Substitutions in a minibinder against a Clostridium metal-binding protein

The target is a metal-binding protein from Clostridium, or possibly one domain of it: MSIKKYINYRFKELNIEELIKFHNPKLIKGYCKQCKKYSTVWSCPEFNFNELELLKSYNYVYLIHSKIYIRDICKSTMDEYYNNLLNIIPEVKDYKDDMGKNFNTLYFSGRLYLDNMLLRIEESYKHSLAIVSGRCLYCNPCEKTKGKKCINPEKLRYSLEALSIDVSSLLKYSLNEEIQWSNDEASNYITCVSALLSKNLIKIDELEDRIIHF

The starting binder is: MTPEQERLYHRDAIGTLRDMVRAAEADDQRVFAIGLIVLKIVFNLDSPYFREVVAIYDAQGGDVSDPAIKERVIGLLRQAIEETERRLAAV

Here is the predicted structure of the unmutated complex.
């Protein structure tokens, strides 16, 4: 059963200069340094490239806000998703209660769907770059922990947060969206924020259609 | 589904199948498994060759690195690619 029918999208076109206003490495790296994954994966800082130079090499940002609705998914479907993940993404087992189990199941299922979708969409648009909604999931552990080059460089992508973007402020500015906090809001849906950067202007209706019908 | 949407569906599925071939060749079990889940739940790929790959994967407990198993799995994935290429051409 495809997870796509539980995902609601919102889209926003921005100029790259609008995105860069929310580049706040002091604030965002402060949060990241408290994460045990900091400096252990190629998809998270510190990087061997300049974040602003990367961003400034593009002209347009197509922000993709994805809500995955938990309450629309019956137990048997949730169990199917969980079982599909068990031997592949063992991190799905890192939960304390049933709410955490459902969150992990939807999060990783959604990430696999959205990450794959974005890589295919990137292929459809010359001079674009997919921006994913979390750390790279393709290795466990990442080769960086061994001091080795990434073995899947064609799949390595970064999140907005990894590039030091204050996503909370960006969402308020671009979509008039508040970040949800609380178990009550988490029980309704999970949010994934991603983007497509592009040197070329893309008709947002065309991109939306490509995403919705994926 | 419009013809262009159908062409993109097949093209995207072929890309994922090719990723699985490369992952199998590299003994990258996690990338292989992610490709398998994507084809199973994202594309819901209707292919007897892919169904056989899934059956082998499950029977091996998620490890297809044994040389004889790997050779068979890669062969089946290439047949799924050829089948999907024919479907793409027929759109």
């Amino acid at each position: 059963m495809s997870i796509k029918k539980y995902i609601n999208y919102r889209f926003k076109e921005l100029n790259i200069e609008e995105l860069i206003k929310f580049h706040n490495p002091k604030l965002i790296k402060g949060y990241c340094k408290q994460c045990k994954k900091y400096s252990t994966v190629w998809s998270c800082p510190e990087f061997n490239f300049n974040e602003l130079e990367l961003l400034k090499s593009y002209n347009y940002v197509y922000l993709i806000h994805s809500k995955i609705y938990i309450r629309d998914i019956c137990k048997s479907t949730m169990d199917e998703y969980y079982n599909n993940l068990l031997n592949i993404i063992p991190e799905v087992k890192d939960y304390k209660d049933d709410m955490g189990k459902n969150f992990n199941t939807l999060y990783f299922s959604g990430r696999l769907y959205l990450d794959n979708m974005l890589l295919r969409i990137e292929e459809s648009y010359k001079h674009s770059l997919a921006i994913v909604s979390g750390r790279c999931l393709y290795c466990n552990p990442c080769e960086k922990t061994k001091g080795k080059k990434c073995i899947n460089p064609e799949k390595l992508r970064y999140s907005l947060e990894a590039l030091s973007i204050d996503v909370s402020s960006l969402l308020k500015y671009s979509l008039n969206e508040e970040i949800q906090w609380s178990n009550d809001e988490a029980s309704n849906y999970i949010t994934c924020v991603s983007a497509l950067l592009s040197k070329n202007l893309i008709k947002i209706d065309e991109l939306e259609d490509r995403i919705i019908h994926f | 589904m419009t013809p262009e949407q159908e062409r993109l569906y097949h093209r995207d599925a072929i890309g994922t199948l090719r990723d699985m071939v490369r992952a199998a060749e590299a003994d990258d079990q996690r990338v292989f498994a992610i490709g398998l889940i994507v084809l199973k739940i994202v594309f819901n790929l209707d292919s007897p060759y892919f169904r056989e790959v899934v059956a082998i994967y499950d029977a091996q407990g998620g490890d297809v690195s044994d040389p004889a198993i790997k050779e068979r799995v890669i062969g089946l994935l290439r047949q799924a690619i050829e089948e999907t290429e024919r479907r793409l051409a027929a759109v």

Nothing here was measured in a lab, and every structure and outcome is a computed prediction.

With L8A, R30M and I34V, is the binder predicted to become less sticky toward the target?

Result: Yes, much less sticky. In the binder's first helix, Ala8 still meets target Arg210. In the second, Met30 loses arginine's hydrogen bond to the backbone of target Leu137, and Val34 no longer reaches target Ile88. Any of the three could contribute, and the starting design stays.

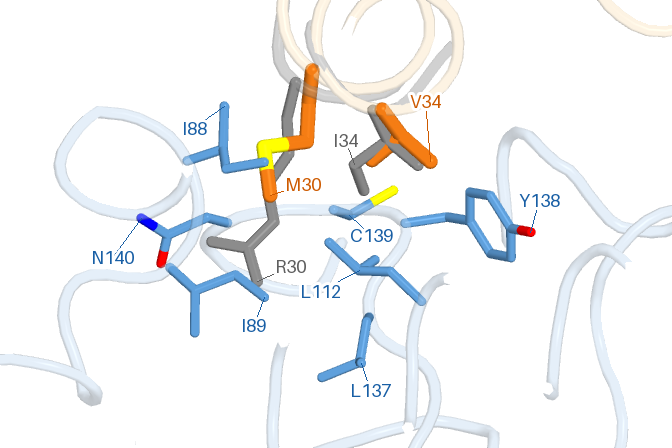
R30M and I34V near target Ile88, Leu112, Leu137 and Tyr138, with old side chains gray, new ones orange and target residues blue. Dashes in these pictures mark polar contacts in a single prediction; the text follows the consensus of the predictions, so the two can differ.

If we introduce L8V alone, should we expect the binder to improve?

Result: No, expect a decline. Valine rests against target Arg210 just as leucine does, so the contacts do not explain it. A shorter side chain may cover the arginine's hydrocarbon stem less well. Leu8 stays.

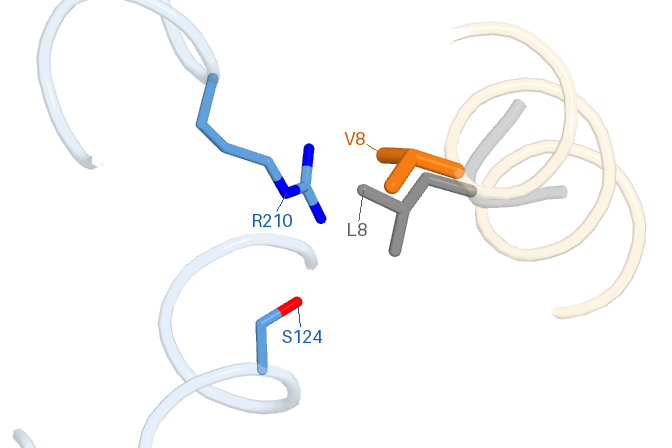
L8V with target Ser124 and Arg210.

Do D28L and I41V leave the predicted affinity intact?

Result: No, it drops sharply, and the variant cannot be placed reliably on the target. Leucine's side chain could not replace the hydrogen bond from the binder's loop residue Asp28 to target Asn152. Ile41, in the second helix, bonds to target Ser2 through its backbone, so valine's effect is harder to infer. Neither is kept.

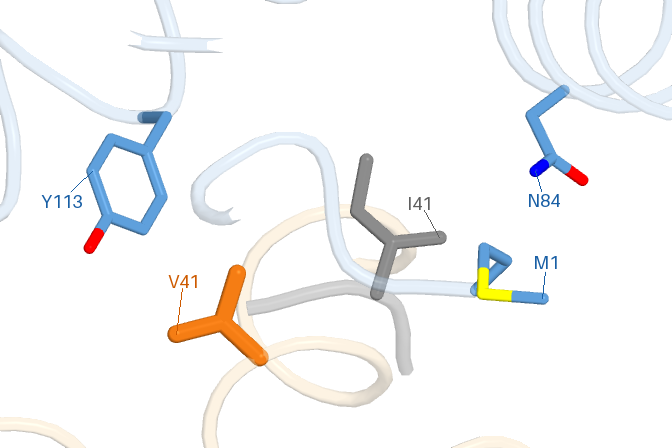
I41V laid onto the earlier design's pose, with target Met1, Asn84 and Tyr113.

Do D12E, I41F and F43L hurt or help predicted binding?

Result: They hurt badly, again leaving no trustworthy pose. In the starting binder, Asp12 forms a salt bridge with target Arg210, Ile41 bonds to target Ser2, and Phe43 only grazes target Asn116 and Phe214. A longer acid or a bulky ring at 41 might disturb the fit, but the cause is unresolved and all three are dropped.

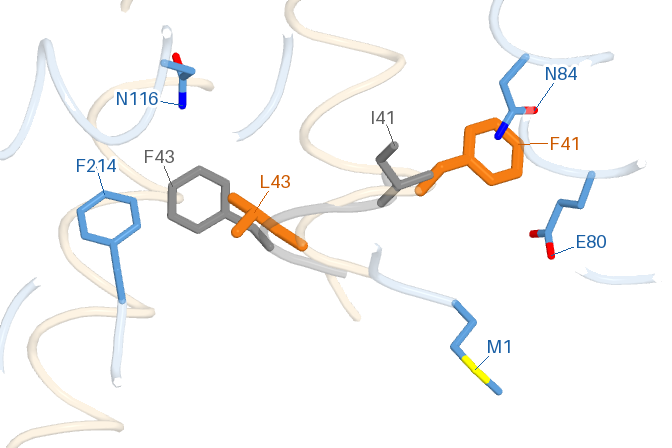
I41F and F43L with target Met1, Glu80, Asn84, Asn116 and Phe214.

Would Q5Y, R30H and F43L loosen the binder's modelled grip?

Result: Yes, greatly. Tyr5 in the first helix keeps glutamine's hydrogen bond to target Asp209, and His30 bonds to the backbone of target Leu137 and Cys139. Leu43 makes no lasting contact, while binder Ala33 and Val42 lose touch with target Ile88 and Phe214, respectively. These shifts do not clearly explain so large a decline. The starting design remains the best design so far.

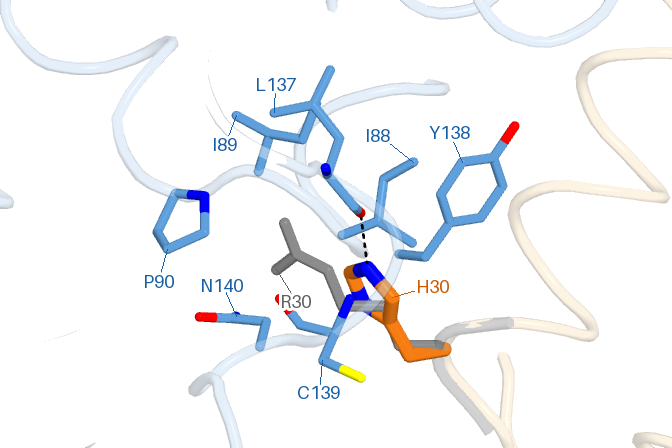
R30H with target Ile88, Leu137, Tyr138, Cys139 and Asn140.

Should we expect I37F, K40R and N44D to improve the binder?

Result: Yes, improvement is expected. In the second helix, Phe37 keeps isoleucine's contacts with target Asn84 and Ile88 and extends to Ser109 and Leu112, suggesting that the ring fills this largely nonpolar patch better. Arg40 retains lysine's hydrogen bond to target Asn84 and also lies against it. Loop position 44 has no consistent contact before or after. The credit cannot be divided, and all three carry forward as the best design so far.

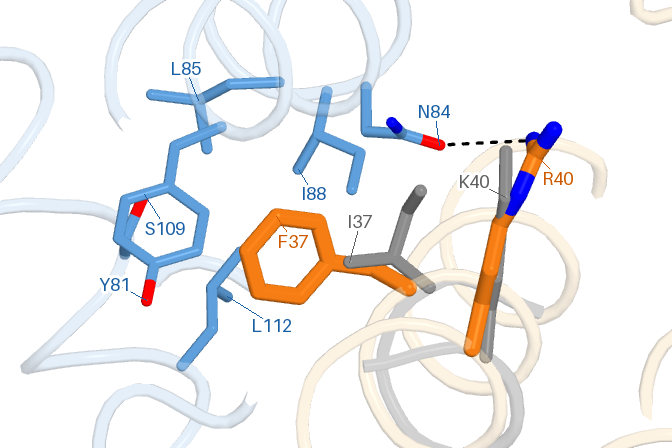
I37F and K40R with target Asn84, Ile88, Ser109 and Leu112.

Is predicted affinity preserved with Q5K and D12E?

Result: No, it falls steeply. Lys5 keeps a hydrogen bond to target His213 but loses the one to Asp209. Glu12 switches the salt bridge from target Arg210 to Arg120, and binder Thr16 and Asp28 lose their bonds to target Asn116 and Asn152. Keeping a charge may not suffice when its reach changes. Both are discarded.

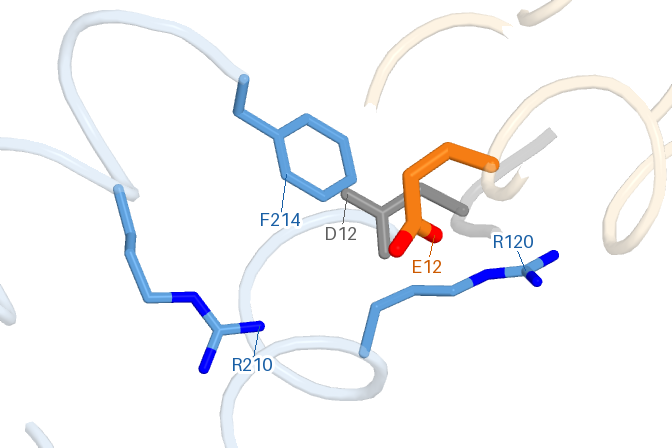
D12E with target Arg120, Arg210 and Phe214.

Are D28E and F37A predicted to hurt or help binding?

Result: They hurt considerably. Glu28 gives up the hydrogen bond to target Asn152 and merely brushes Ile151. Ala37 hardly reaches target Asn84, Ile88 and Leu112, probably leaving a gap where the ring sat. Either loss could matter, and neither substitution is kept.

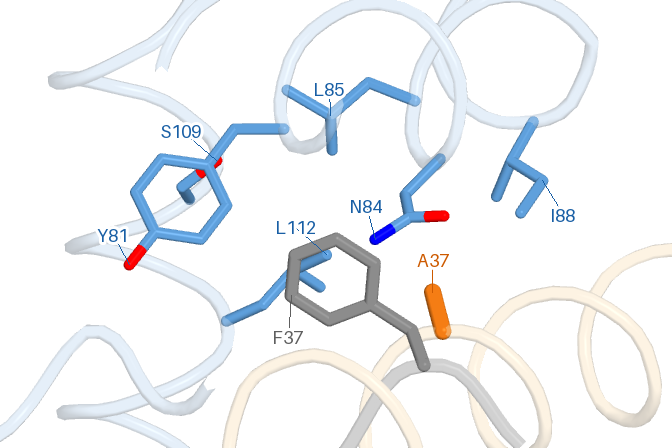
F37A with target Asn84, Leu85, Ile88, Ser109 and Leu112.

With Q5R and F43N, is the binder predicted to be less sticky?

Result: No, it becomes stickier. Arg5 turns glutamine's hydrogen bond with target Asp209 into a salt bridge and still lies against His213. Asn43 gives up phenylalanine's contact with target Phe214, while binder Thr16 gains a bond to target Arg120. The charge pair is a plausible contributor, although lysine did not form it earlier. Both join the best design so far.

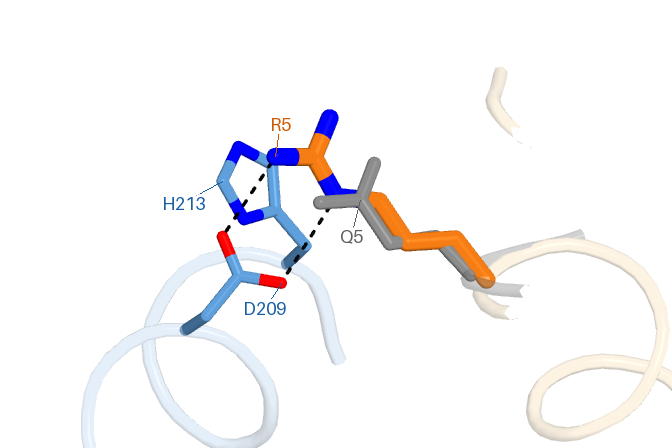
Q5R with target Asp209 and His213.

If we introduce R5Y and R30K, should we expect an improvement?

Result: No, expect a large decline. Tyr5 offers target Asp209 only a neutral hydrogen bond in place of the salt bridge. Lys30 keeps arginine's bonds to the backbone of target Ile88 and Leu137 and adds one to Cys139. The visible loss is at position 5, but that does not clear Lys30. Both arginines stay.

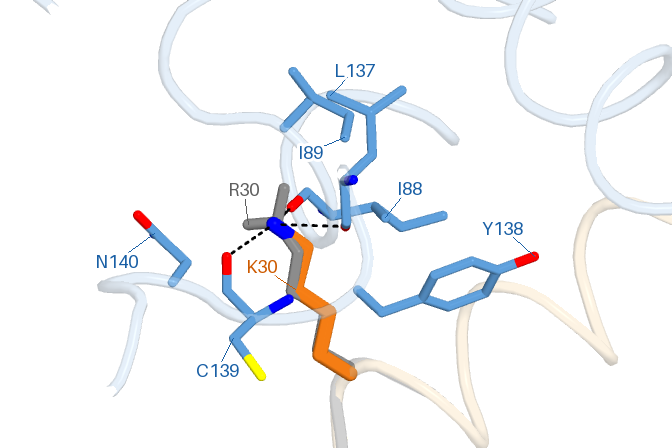
R30K with target Ile88, Leu137, Tyr138, Cys139 and Asn140.

Does R5P leave the modelled affinity intact?

Result: No, it drops a long way. Proline still touches target His213 but cannot form the salt bridge to Asp209, and binder Thr16 loses its bond to target Arg120. This supports a role for the charge pair, though proline may also distort the first helix. Arg5 stays.

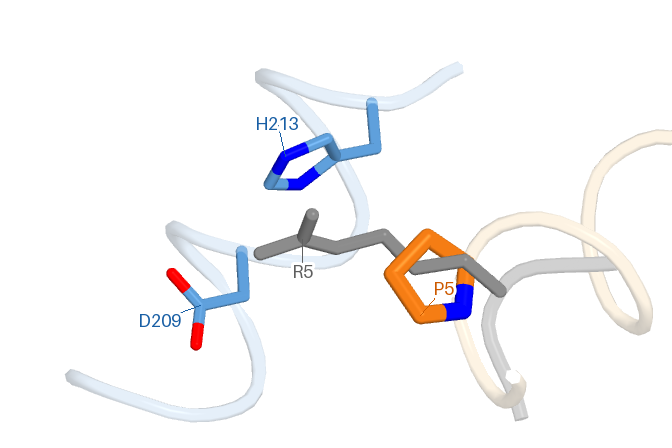
R5P with target Asp209 and His213.

Does D19Y hurt or help predicted binding?

Result: It hurts greatly. Asp19, in the binder's first helix, forms salt bridges with target Arg120 and Lys155, whereas tyrosine only leans on Lys155. This positively charged spot appears to need an acid, so Asp19 remains.

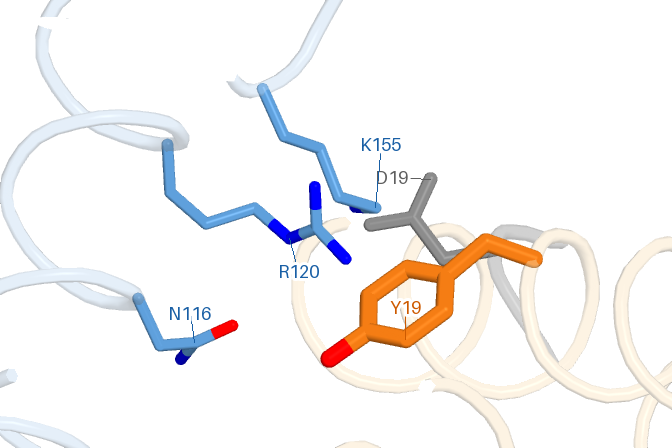
D19Y with target Asn116, Arg120 and Lys155.

Would V31T make the binder less sticky in the prediction?

Result: No, about equally sticky. Threonine has nearly valine's shape and keeps this second-helix position against target Tyr138 and Lys155, adding a hydrogen bond to Asn152. That bond may only repay the cost of taking a hydroxyl out of water. Val31 is retained.

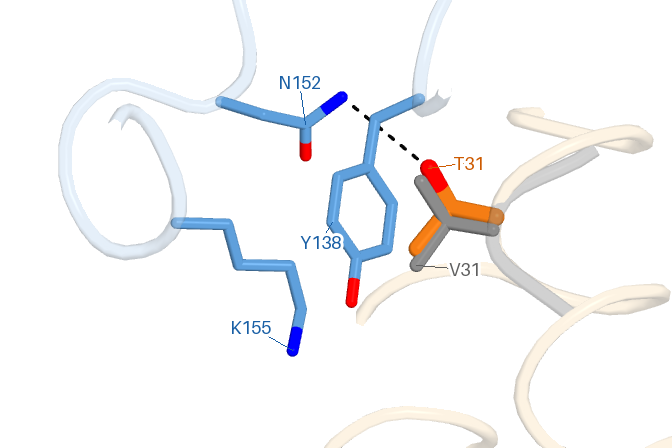
V31T with target Tyr138, Asn152 and Lys155.

Should we expect a better binder from D19Q, F37L and Y57E?

Result: No, expect a much poorer one, with no dependable pose. Gln19 lacks the charge that paired with target Arg120 and Lys155, and Leu37 is smaller than the ring it replaces. Glu57 removes the third-helix tyrosine that hydrogen-bonds to target Asn87. Their separate effects are unknown, and none is kept.

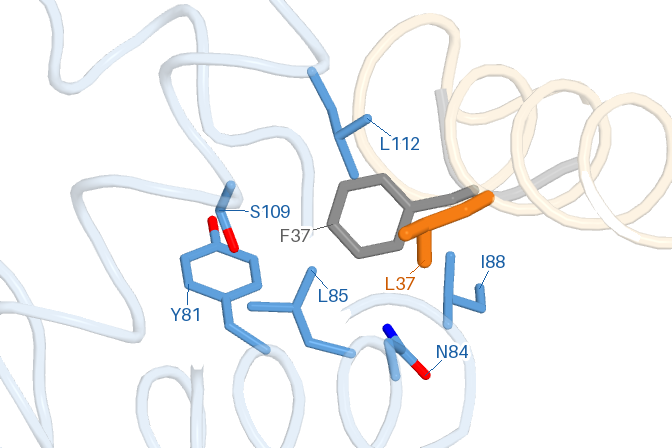
F37L with target Asn84, Leu85, Ile88, Ser109 and Leu112.

Does V42G leave predicted affinity unchanged?

Result: No, it increases. Glycine gives up valine's contact with target Tyr113, but its backbone hydrogen-bonds to target Ser2, and binder Ile41 gains a backbone-to-backbone bond with target Ile3. Removing the side chain may let this end of the second helix settle against the target's N-terminus, although similar bonds also appeared in poorer variants. Gly42 enters the best design so far.

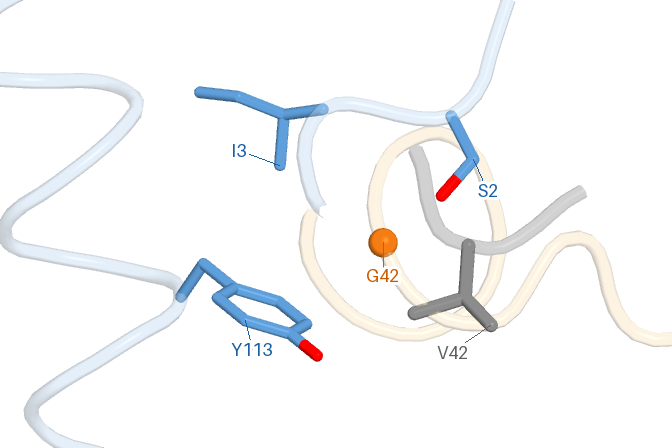
V42G with target Ser2, Ile3 and Tyr113.

Do G15Q, A33V and F37W hurt or help modelled binding?

Result: They hurt severely. In the first helix, Gln15 rests on target Arg120 but loses glycine's backbone bond to it. Val33 touches target Ile88 as alanine does, and Trp37 reaches target Tyr113 but leaves Leu85. Binder Thr16 also loses its bond to target Asn116. All three side chains grow, so crowding is plausible, and all are dropped.

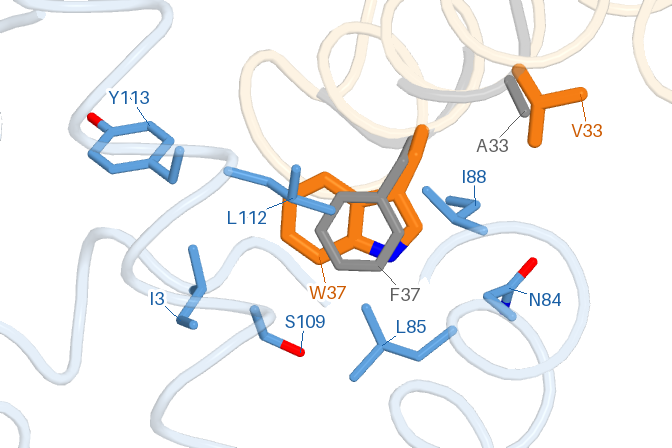
F37W and A33V with target Asn84, Leu85, Ile88, Leu112 and Tyr113.

With Y9D, is the binder predicted to become less sticky?

Result: No, about equally sticky. Tyr9 in the first helix only skims target Lys4 and Phe214, and aspartate only skims His213. Some contacts shift elsewhere, but this peripheral position seems to contribute little. Tyr9 stays.

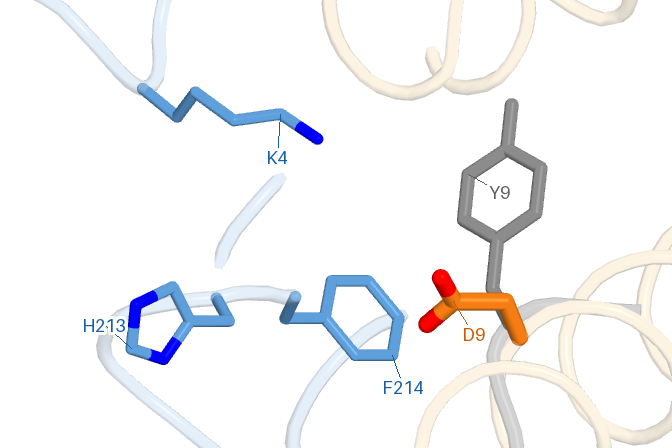
Y9D with target Lys4, His213 and Phe214.

The best design overall carries Q5R, I37F, K40R, V42G, F43N and N44D. It has a confidently modelled interface and is predicted to bind far better than the start: MTPERERLYHRDAIGTLRDMVRAAEADDQRVFAIGLFVLRIGNDLDSPYFREVVAIYDAQGGDVSDPAIKERVIGLLRQAIEETERRLAAV

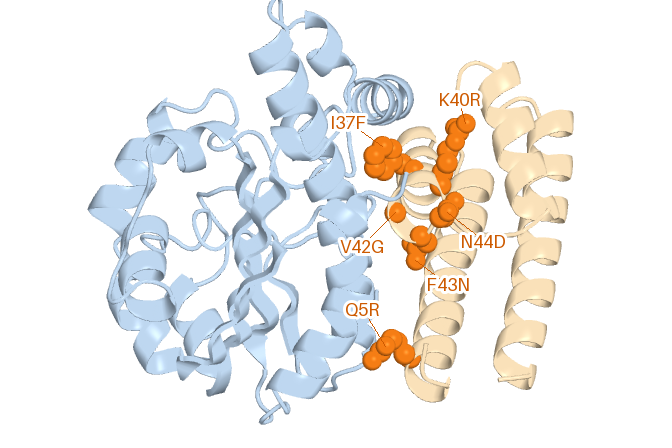
The final complex, with the target pale blue, the binder pale orange and side chains that differ from the start as orange spheres.

On the binder's first helix, the predictions favor charges that complement the target: Arg5 opposite Asp209, Asp12 opposite Arg210, and Asp19 between Arg120 and Lys155. Leu8 is preferred to valine against target Arg210. Single substitutions support the choices at 5, 8 and 19, while Asp12 was only changed alongside others.

On the second helix, they favor Ile34 and Phe37 against the nonpolar patch around target Ile88 and Leu112, Arg30 along the target backbone at Leu137, and Arg40 at target Asn84, all on evidence from combined substitutions. Glycine at 42, tested alone, suits the approach to the target's N-terminus. Binder Asp28 and Tyr57 add hydrogen bonds to target Asn152 and Asn87, and positions 9 and 31 tolerate the one substitution tried at each.

The predictions argue against removing the charges at binder positions 5 and 19. More tentatively, they discourage lengthening Asp12 or Asp28, replacing Ile41, enlarging Gly15 or Ala33, and going smaller or larger than phenylalanine at 37.